# A nanobody against ribosomal protein bS6

The surface this nanobody covers is a β-sheet face of bS6, a small ribosomal subunit protein from Hyphomicrobiales, together with a neighbouring loop and part of the C-terminal tail. Hydrophobic and aromatic side chains lie there among charged ones. Every structure and binding effect described here is a computational prediction, not a measurement.

Target sequence: MPLYEHVYLARQDITNQQVESITKSIEDTVKDEGGSIDRIEYWGLRQLAYKIKKNRKAHYTMMNINASSETLKKVERQISLNENILRHISIKVDKFEDGPSLMMNSRSTESSE

Starting nanobody: QVQLAETGGGLVQPGGARTLSCAASESIFRFLIMGWYRQAPGKPRELVAEIDVFDGTNYGDSLKGRFTISRDNAANTVNLQMNNLAPEDTALYYCNARRFRRGSNDAYWGQGTQVTVSS

Backbone model:
Amino acid sequence: MPLYEHVYLARQDITNQQVESITKSIEDTVKDEGGSIDRIEYWGLRQLAYKIKKNRKAHYTMMNINASSETLKKVERQISLNENILRHISIKVDKFEDGPSLMMNSRSTESSE
Amino acid sequence: QVQLAETGGGLVQPGGARTLSCAASESIFRFLIMGWYRQAPGKPRELVAEIDVFDGTNYGDSLKGRFTISRDNAANTVNLQMNNLAPEDTALYYCNARRFRRGSNDAYWGQGTQVTVSS
């Protein structure tokens, strides 16, 4: 079954709890379709080079998704219908990395506490 | 193999400006992060600026807001605009590109381009 590193950006003006709810909804869709989630990383509220839909910052969340390409298309459709999600990307990978990604060491937000 | 080509280095007077460009042998959108590092003689390599696939940016602490990283989609380059250059900015500037980490080294480096600011 394919492996994807999926990243989505959420509006700056929602709470971390709302981001967690979006992530849970995506996780549920993947699991309901027979896939699995290997890792979830919240990369924080990060500065953008230019505005996306009037946002100067965005909440970044990474999900390691093990799912069919059909399941990923359903997730991407769910994302496209969510007005709190600004952007997303999915990159097919050969294996998931153990331990935290490089972005977890970048402290671009004040959300550490 | 991915190749990164830096252009725009050279000699510049203090207070001057310069734009560095990094071209990639494939679409720049296939990298999670692209950016610029520099190494001056006798100093460790340091981050100058980086931009991710969503245009999120990160700048090195010592740059005092004088540098700006951007993408040029038409040229397929990542550019570093450097303003108000000072002798301490003299360094070899490297382009760097990284995919998502996959348990192997997916980081690529250019050959570097020298920027020299006369004292």

Residues are numbered sequentially along each chain, not by an antibody scheme. At the outset, the binder's CDR2 lies near target Tyr60 and the stretch from Gln47 to Tyr50, CDR1 meets target Trp43 and Met103, and CDR3 reaches across the sheet toward the tail. Each trial edits the running best, initially the starting nanobody, and is compared with it.

## CDR2 and the target's backbone

Trial 1. With Asp52→Glu/Asp55→Ser/Arg101→Gly in place, the binder is predicted to underperform the running best. In CDR2, Asp52 normally hydrogen-bonds to target Tyr60 and Asp55 pairs its backbone with target Ala49, while Arg101 in CDR3 rests against target Glu97. The variant cannot be placed reliably, and none of the edits can be blamed alone.

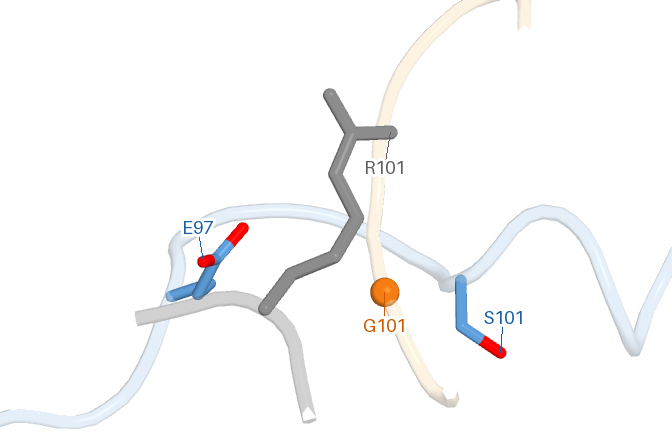
Arg101→Gly near target Glu97 and Ser101, with the old side chain gray, the new one orange and target residues blue. Each close-up shows one of several predicted models, with close polar atoms joined by dashes; the discussion ignores those that don't recur across predictions.

Trial 2. The modelled interaction of the Thr57→Ser variant loses strength against the running best. Thr57 hydrogen-bonds backbone to backbone with target Gln47 and leans on Ala49; with serine, the binding position becomes uncertain. Serine keeps the hydroxyl but lacks the methyl group, which may supply packing and favor an extended backbone.

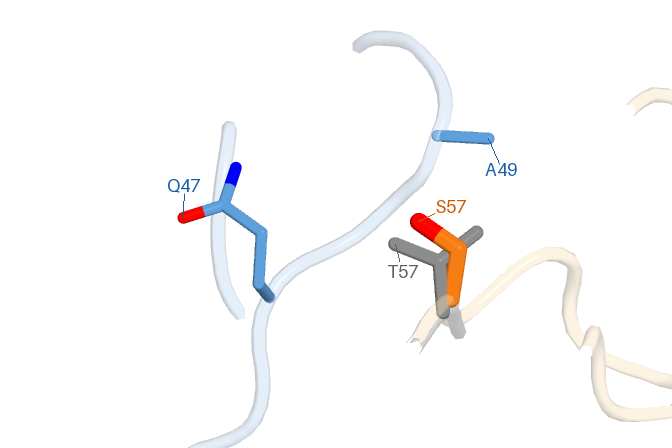
Thr57→Ser overlaid on the earlier pose, beside target Gln47 and Ala49.

Trial 3. Assessed computationally, Gly56→Tyr/Phe100→Leu underperforms the running best. The backbone of Gly56 hydrogen-bonds to target Tyr60, and Phe100 in CDR3 covers target Glu5, Val7 and Ile91. No dependable complex emerges. Leucine may cover the sheet less well than a flat ring, although the added tyrosine could also be responsible.

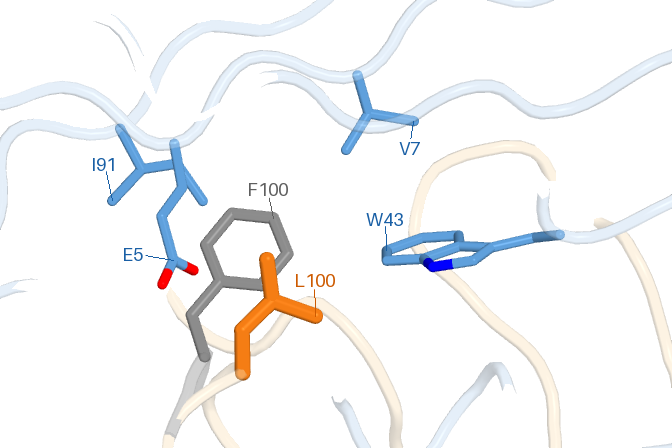
Phe100→Leu overlaid on the earlier pose, with target Glu5, Val7, Trp43 and Ile91.

Trial 4. For Ile51→Leu, predicted binding deteriorates relative to the running best. Ile51 only grazes target Ala49, so its contacts do not explain why the variant lacks a well-defined placement. Perhaps its β-branched side chain helps support CDR2.

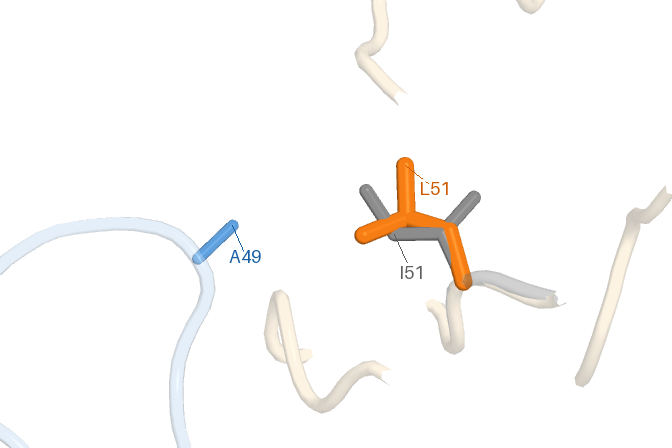
Ile51→Leu overlaid on the earlier pose, near target Ala49.

Trial 5. Asp52→Val leaves the computed affinity diminished versus the running best. Aspartate both touches and hydrogen-bonds to target Tyr60, whereas valine's side chain cannot form that bond, and the variant's docking is unresolved. A short polar side chain probably suits this site, which is also consistent with the longer glutamate of trial 1.

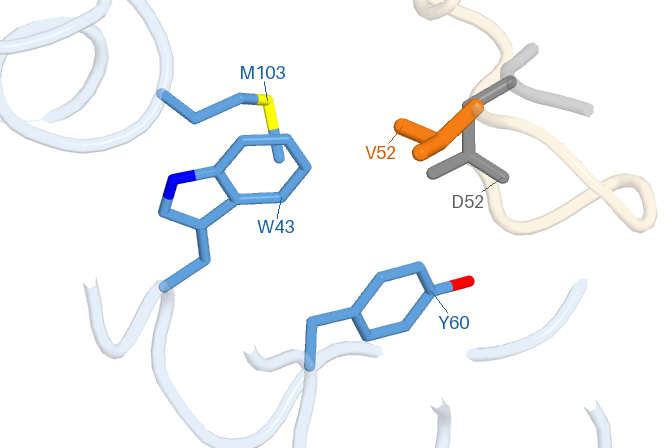
Asp52→Val with target Trp43, Tyr60 and Met103.

## CDR3, the sheet face and the tail

Trial 6. The predicted affinity of Asp55→Tyr/Phe100→Trp, set against the running best, comes out about even. Tyr55 preserves the backbone bond to target Ala49 and the contact with Tyr50, as main-chain pairing needs no particular side chain. Trp100 keeps target Val7 and trades Glu5 and Ile91 for Trp43, while binder Arg101 picks up Glu5. Another aromatic ring seems acceptable at position 100, but the starting design remains the running best.

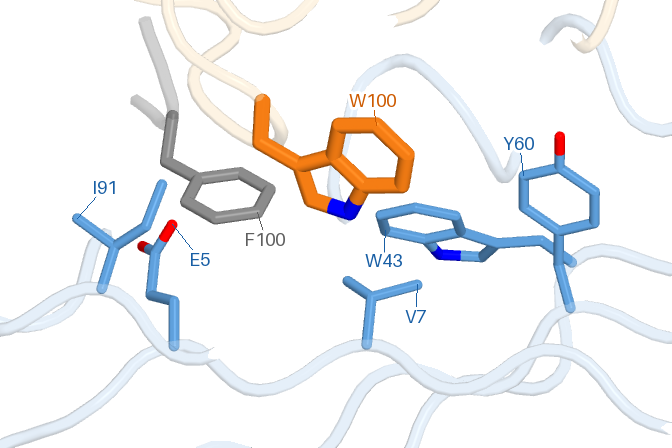
Phe100→Trp among target Glu5, Val7, Trp43, Tyr60 and Ile91.

Trial 7. With Arg102→Asp in place, the binder is expected to outbind the running best. This CDR3 arginine only brushes target Glu97, whereas the aspartate settles against target Leu102 and the binder shifts. Binder Phe100 exchanges target Ile91 for Trp43, and binder Arg101 gains a hydrogen bond to the backbone of target Gly99, though it also approaches the like-charged Arg39. The benefit may come from reseating the whole loop. Asp102 is carried forward.

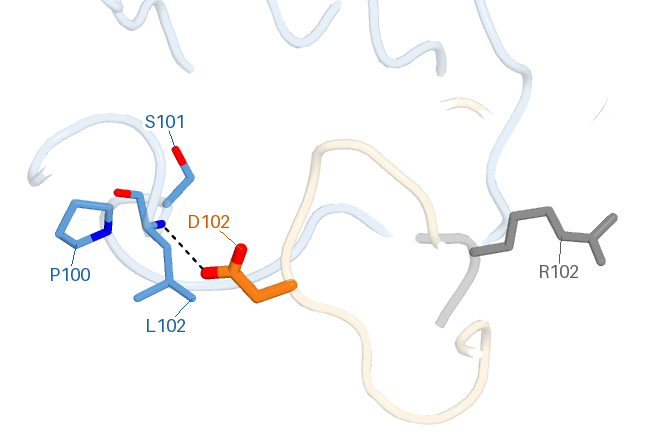
Arg102→Asp, with the old binder overlaid on the new pose, beside target Pro100, Ser101 and Leu102.

Trial 8. The interaction made by Leu32→Trp/Phe100→Leu is predicted to lose a great deal of strength against the running best. Leu32 in CDR1 now sits against target Ile91, and Phe100 against target Val7, Trp43 and Met103. The variant finds no convincing seat. Leu100 again accompanies a loss, suggesting that the ring matters, but the bulky Trp32 might crowd the sheet too.

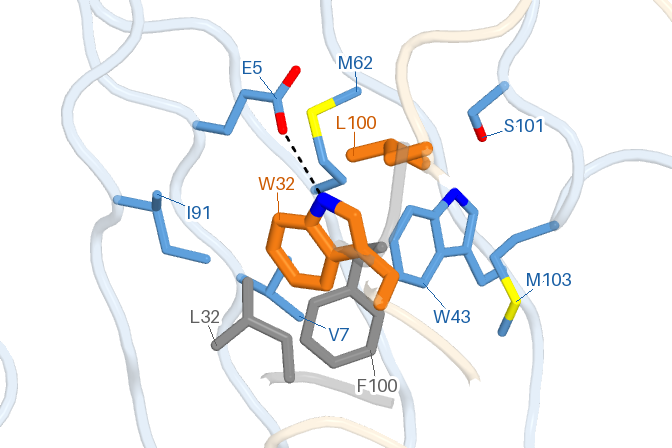
Phe100→Leu/Leu32→Trp with target residues including Val7, Trp43, Ile91 and Met103.

## The patch between Leu9, Tyr60 and Ile89

Trial 9. In the calculation, Phe54→Asp/Arg99→Ser falls far short of the running best. Phe54 in CDR2 nestles among target Val7, Leu9, Tyr60, Arg87, His88 and Ile89, and Arg99 in CDR3 forms a salt bridge with target Glu97. The edited binder's position is unclear. Burying a carboxylate in a largely nonpolar patch is usually costly, and serine cannot replace the salt bridge, so either edit could contribute.

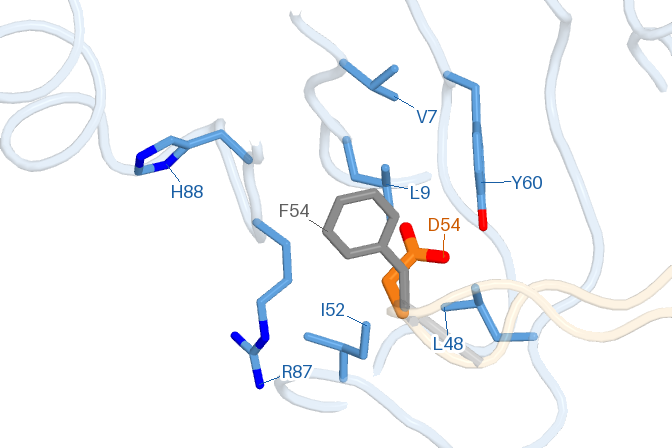
Phe54→Asp overlaid on the earlier pose, with target residues including Leu9, Tyr60 and Arg87.

Trial 10. For Phe54→Ser/Arg101→Ile, modelled binding deteriorates sharply relative to the running best. Serine is too small to cover the phenylalanine's patch. Isoleucine cannot reproduce Arg101's salt bridge with target Glu41 or its hydrogen bond to the Gly99 backbone. No trustworthy arrangement results, plausibly because both loops lose their footing.

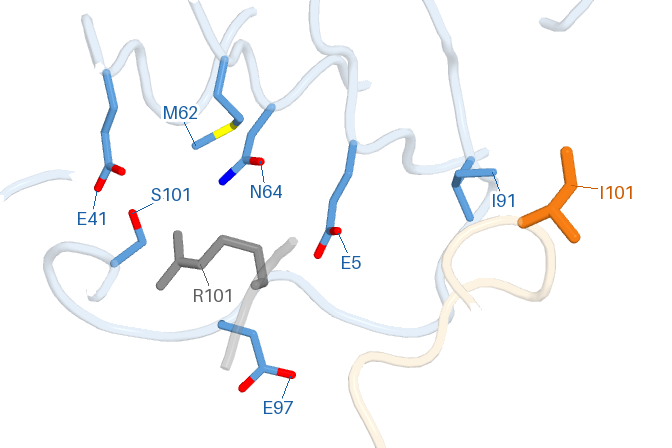
Arg101→Ile overlaid on the earlier pose, with target residues including Glu5, Glu41, Glu97 and Ser101.

Trial 11. Asp55→Glu gives a lower predicted affinity than the running best. Asp55 pairs with the backbone of target Ala49 and touches Tyr50, and the glutamate variant cannot be positioned with confidence. The contacts offer no clear reason: the charge is unchanged, and the larger tyrosine is accommodated in trial 6.

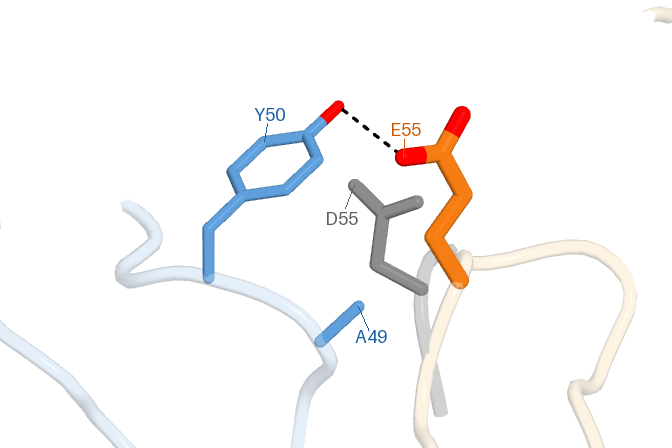
Asp55→Glu beside target Ala49 and Tyr50.

Trial 12. The computed affinity of Leu32→Tyr/Asp102→Leu comes out behind the running best. Tyr32 gives up the leucine's contact with target Ile91 and finds no lasting partner, while binder Phe31 takes up Ile89 and Ile91. The new leucine at binder position 102 moves from target Leu102 to Glu97, an unlikely match for a nonpolar side chain. Binder Gly56 also loses its bond to target Tyr60, so the cost may be spread across the loops.

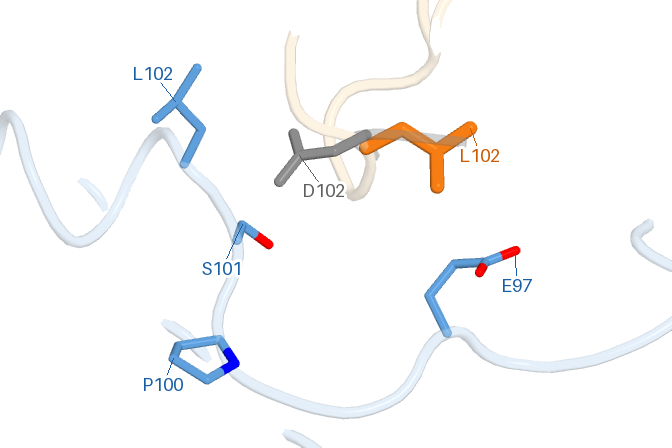
Asp102→Leu near target Glu97, Pro100, Ser101 and Leu102.

Trial 13. With Phe54→Trp/Asp102→Glu in place, the binder is predicted to underperform the running best by a wide margin. Both edits enlarge a side chain while keeping its character, yet the complex is left undefined. Tryptophan may be too large for Phe54's site by target Leu9 and Tyr60, or glutamate may upset Asp102's fit against target Leu102.

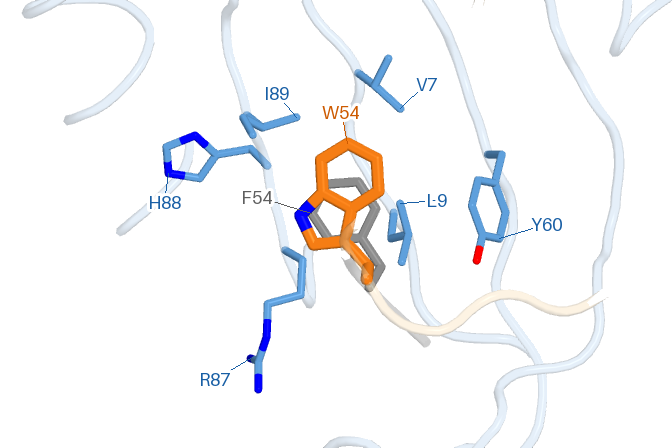
Phe54→Trp among target Val7, Leu9, Tyr60, Arg87, His88 and Ile89.

## The CDR2 turn and the charged rim

Trial 14. The modelled interaction of Phe31→Ile/Asp55→Gly/Gly56→Trp gains greatly in strength over the running best. Trp56 replaces the glycine's backbone bond to target Tyr60 with contacts to Arg46 and Met103, whose long side chains suit a broad ring. Gly55 keeps the backbone bond to target Ala49. Position 31 in CDR1 has no persistent partner before or after.

Elsewhere, binder Leu32 gains target Ile89, Arg99 gains Glu5, and Arg101 bonds to the Asp98 backbone, while Thr57 releases target Gln47 and Ala49 and Phe54 leaves Val7. Glycine may let the turn bend to present the tryptophan, which the Tyr56 variant of trial 3 perhaps could not do for its ring. No edit is isolated, and all three are carried forward.

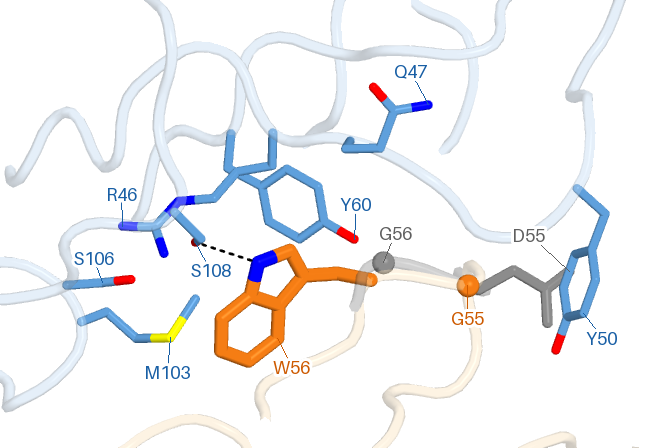
Gly56→Trp/Asp55→Gly with target residues including Arg46, Tyr50, Tyr60 and Met103.

Trial 15. Assessed in the model, Arg101→Phe underperforms the running best. The arginine lies along target Glu5 and Glu97 and hydrogen-bonds to Ser101 and the backbone from Glu97 to Gly99. Phenylalanine cannot donate those bonds, and ends up against target Ala49 in a different binding orientation. This single edit suggests that Arg101 holds CDR3 to the tail, despite the nearby positive charge of target Arg39.

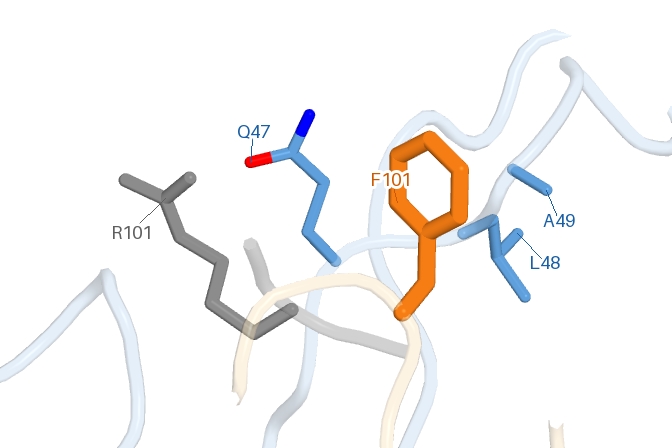
Arg101→Phe, with the old binder overlaid on the new pose, near target Gln47, Leu48 and Ala49.

Trial 16. For Phe54→Ile/Gly55→Ser, predicted binding deteriorates severely relative to the running best. The binder docks differently: Ile54 retains target Leu9 and Arg87 but loses Tyr60 and Ile89, and Ser55 abandons the bond to target Ala49, merely skimming Ile89. Loss of the ring, loss of glycine's flexibility, or both may dislodge the turn.

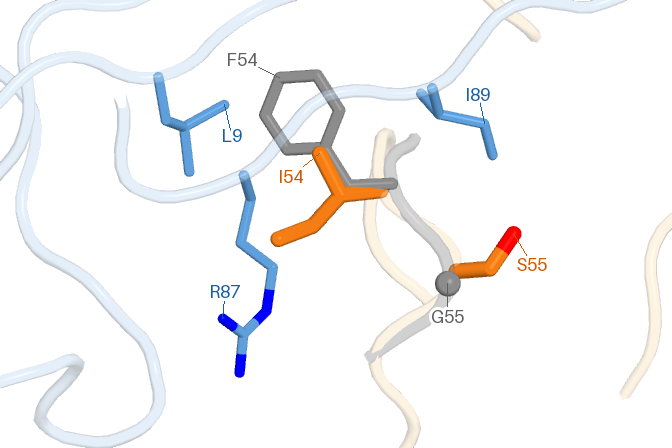
Phe54→Ile/Gly55→Ser, with the old binder overlaid on the new pose, beside target Leu9, Arg87 and Ile89.

Trial 17. Asp102→Gln/Asp106→Gly improves the expected affinity over the running best. Gln102 gives up the aspartate's backbone hydrogen bond to target Leu102 and makes only glancing contact with Leu102 and Glu97. Gly106, also in CDR3, removes a negative charge that lay close to target Glu97. Binder Ile31 takes over target Ile89 and Ile91 from Leu32, Gly55 adds a bond to target Tyr50, and Arg101 loses its bond to target Asp98. Relief of repulsion from the acidic tail is a plausible cause, though the edits are not tested separately. Both are carried forward.

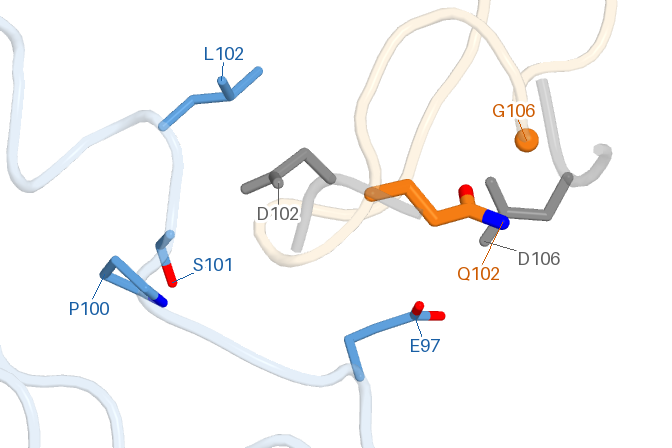
Asp102→Gln/Asp106→Gly near target Glu97, Pro100, Ser101 and Leu102.

Trial 18. The predicted affinity of Phe54→Leu/Arg101→Ser comes out far behind the running best. Leu54 still occupies the phenylalanine's patch, but the backbone bonds from binder positions 53 to 55 to target Tyr50 disappear, as does Ile31's contact with target Ile89. Ser101 of the binder only touches target Glu97, without the arginine's salt bridge to Glu41 or its hydrogen bonds to the tail. New bonds from Trp56 to target Tyr60 and from Thr57 to target Gln47 apparently do not compensate.

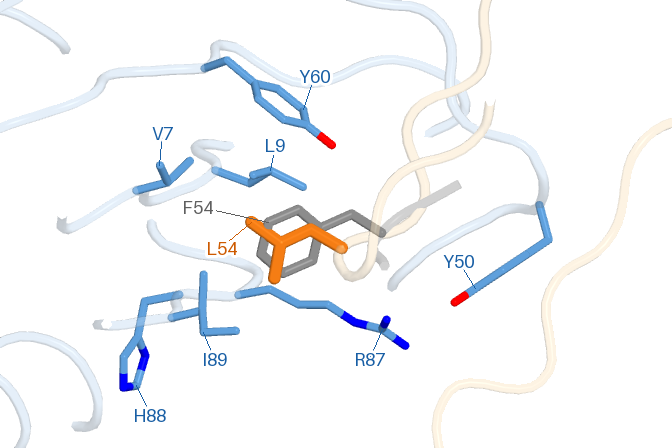
Phe54→Leu with target Val7, Leu9, Tyr50, Tyr60, Arg87, His88 and Ile89.

## What the bS6 surface wants

The overall best is the design from trial 17, predicted to bind far better than the start, with a confidently modelled interface. It carries Phe31→Ile/Asp55→Gly/Gly56→Trp/Arg102→Gln/Asp106→Gly.

Final nanobody: QVQLAETGGGLVQPGGARTLSCAASESIFRILIMGWYRQAPGKPRELVAEIDVFGWTNYGDSLKGRFTISRDNAANTVNLQMNNLAPEDTALYYCNARRFRQGSNGAYWGQGTQVTVSS

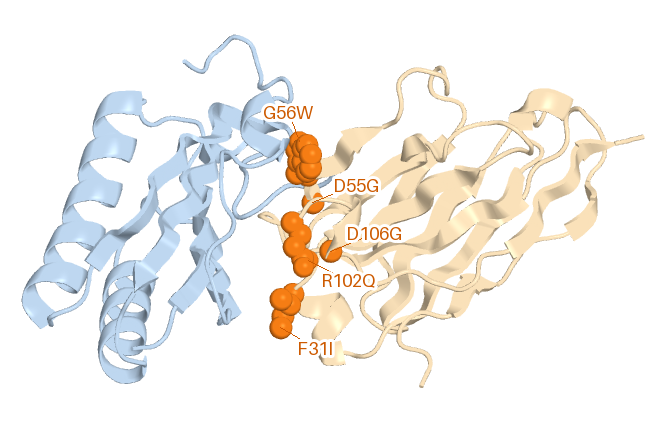
The final complex, with the target pale blue, the binder pale orange and side chains that differ from the start as orange spheres.

In CDR2, the predictions favor a short hydrogen-bonding Asp52 beside target Tyr60, and Phe54 in the patch formed by target Leu9, Tyr60, Arg87, His88 and Ile89. Every replacement of Phe54 accompanies a large predicted loss, although always with a second edit. They also favor Gly55 together with Trp56, a turn that bonds to target Ala49 and Tyr50 and lays a ring against Arg46 and Met103. The β-branched Ile51 and Thr57 are best kept, and Ile31 in CDR1 supplies nonpolar cover for target Ile89 and Ile91.

In CDR3, the predictions favor an aromatic residue at position 100, over target Val7, Trp43 and Tyr60, flanked by arginines. Arg99 pairs with target Glu5 and Glu97, while Arg101 pairs with target Glu41 and hydrogen-bonds to the tail. Glutamine at 102 with glycine at 106 keeps negative charge away from target Glu97.

On this computed evidence, avoid replacing Phe54 or Arg101, putting valine at 52, glutamate at 55 or arginine at 102, and, less certainly, using leucine at 100 or a large aromatic residue at 32.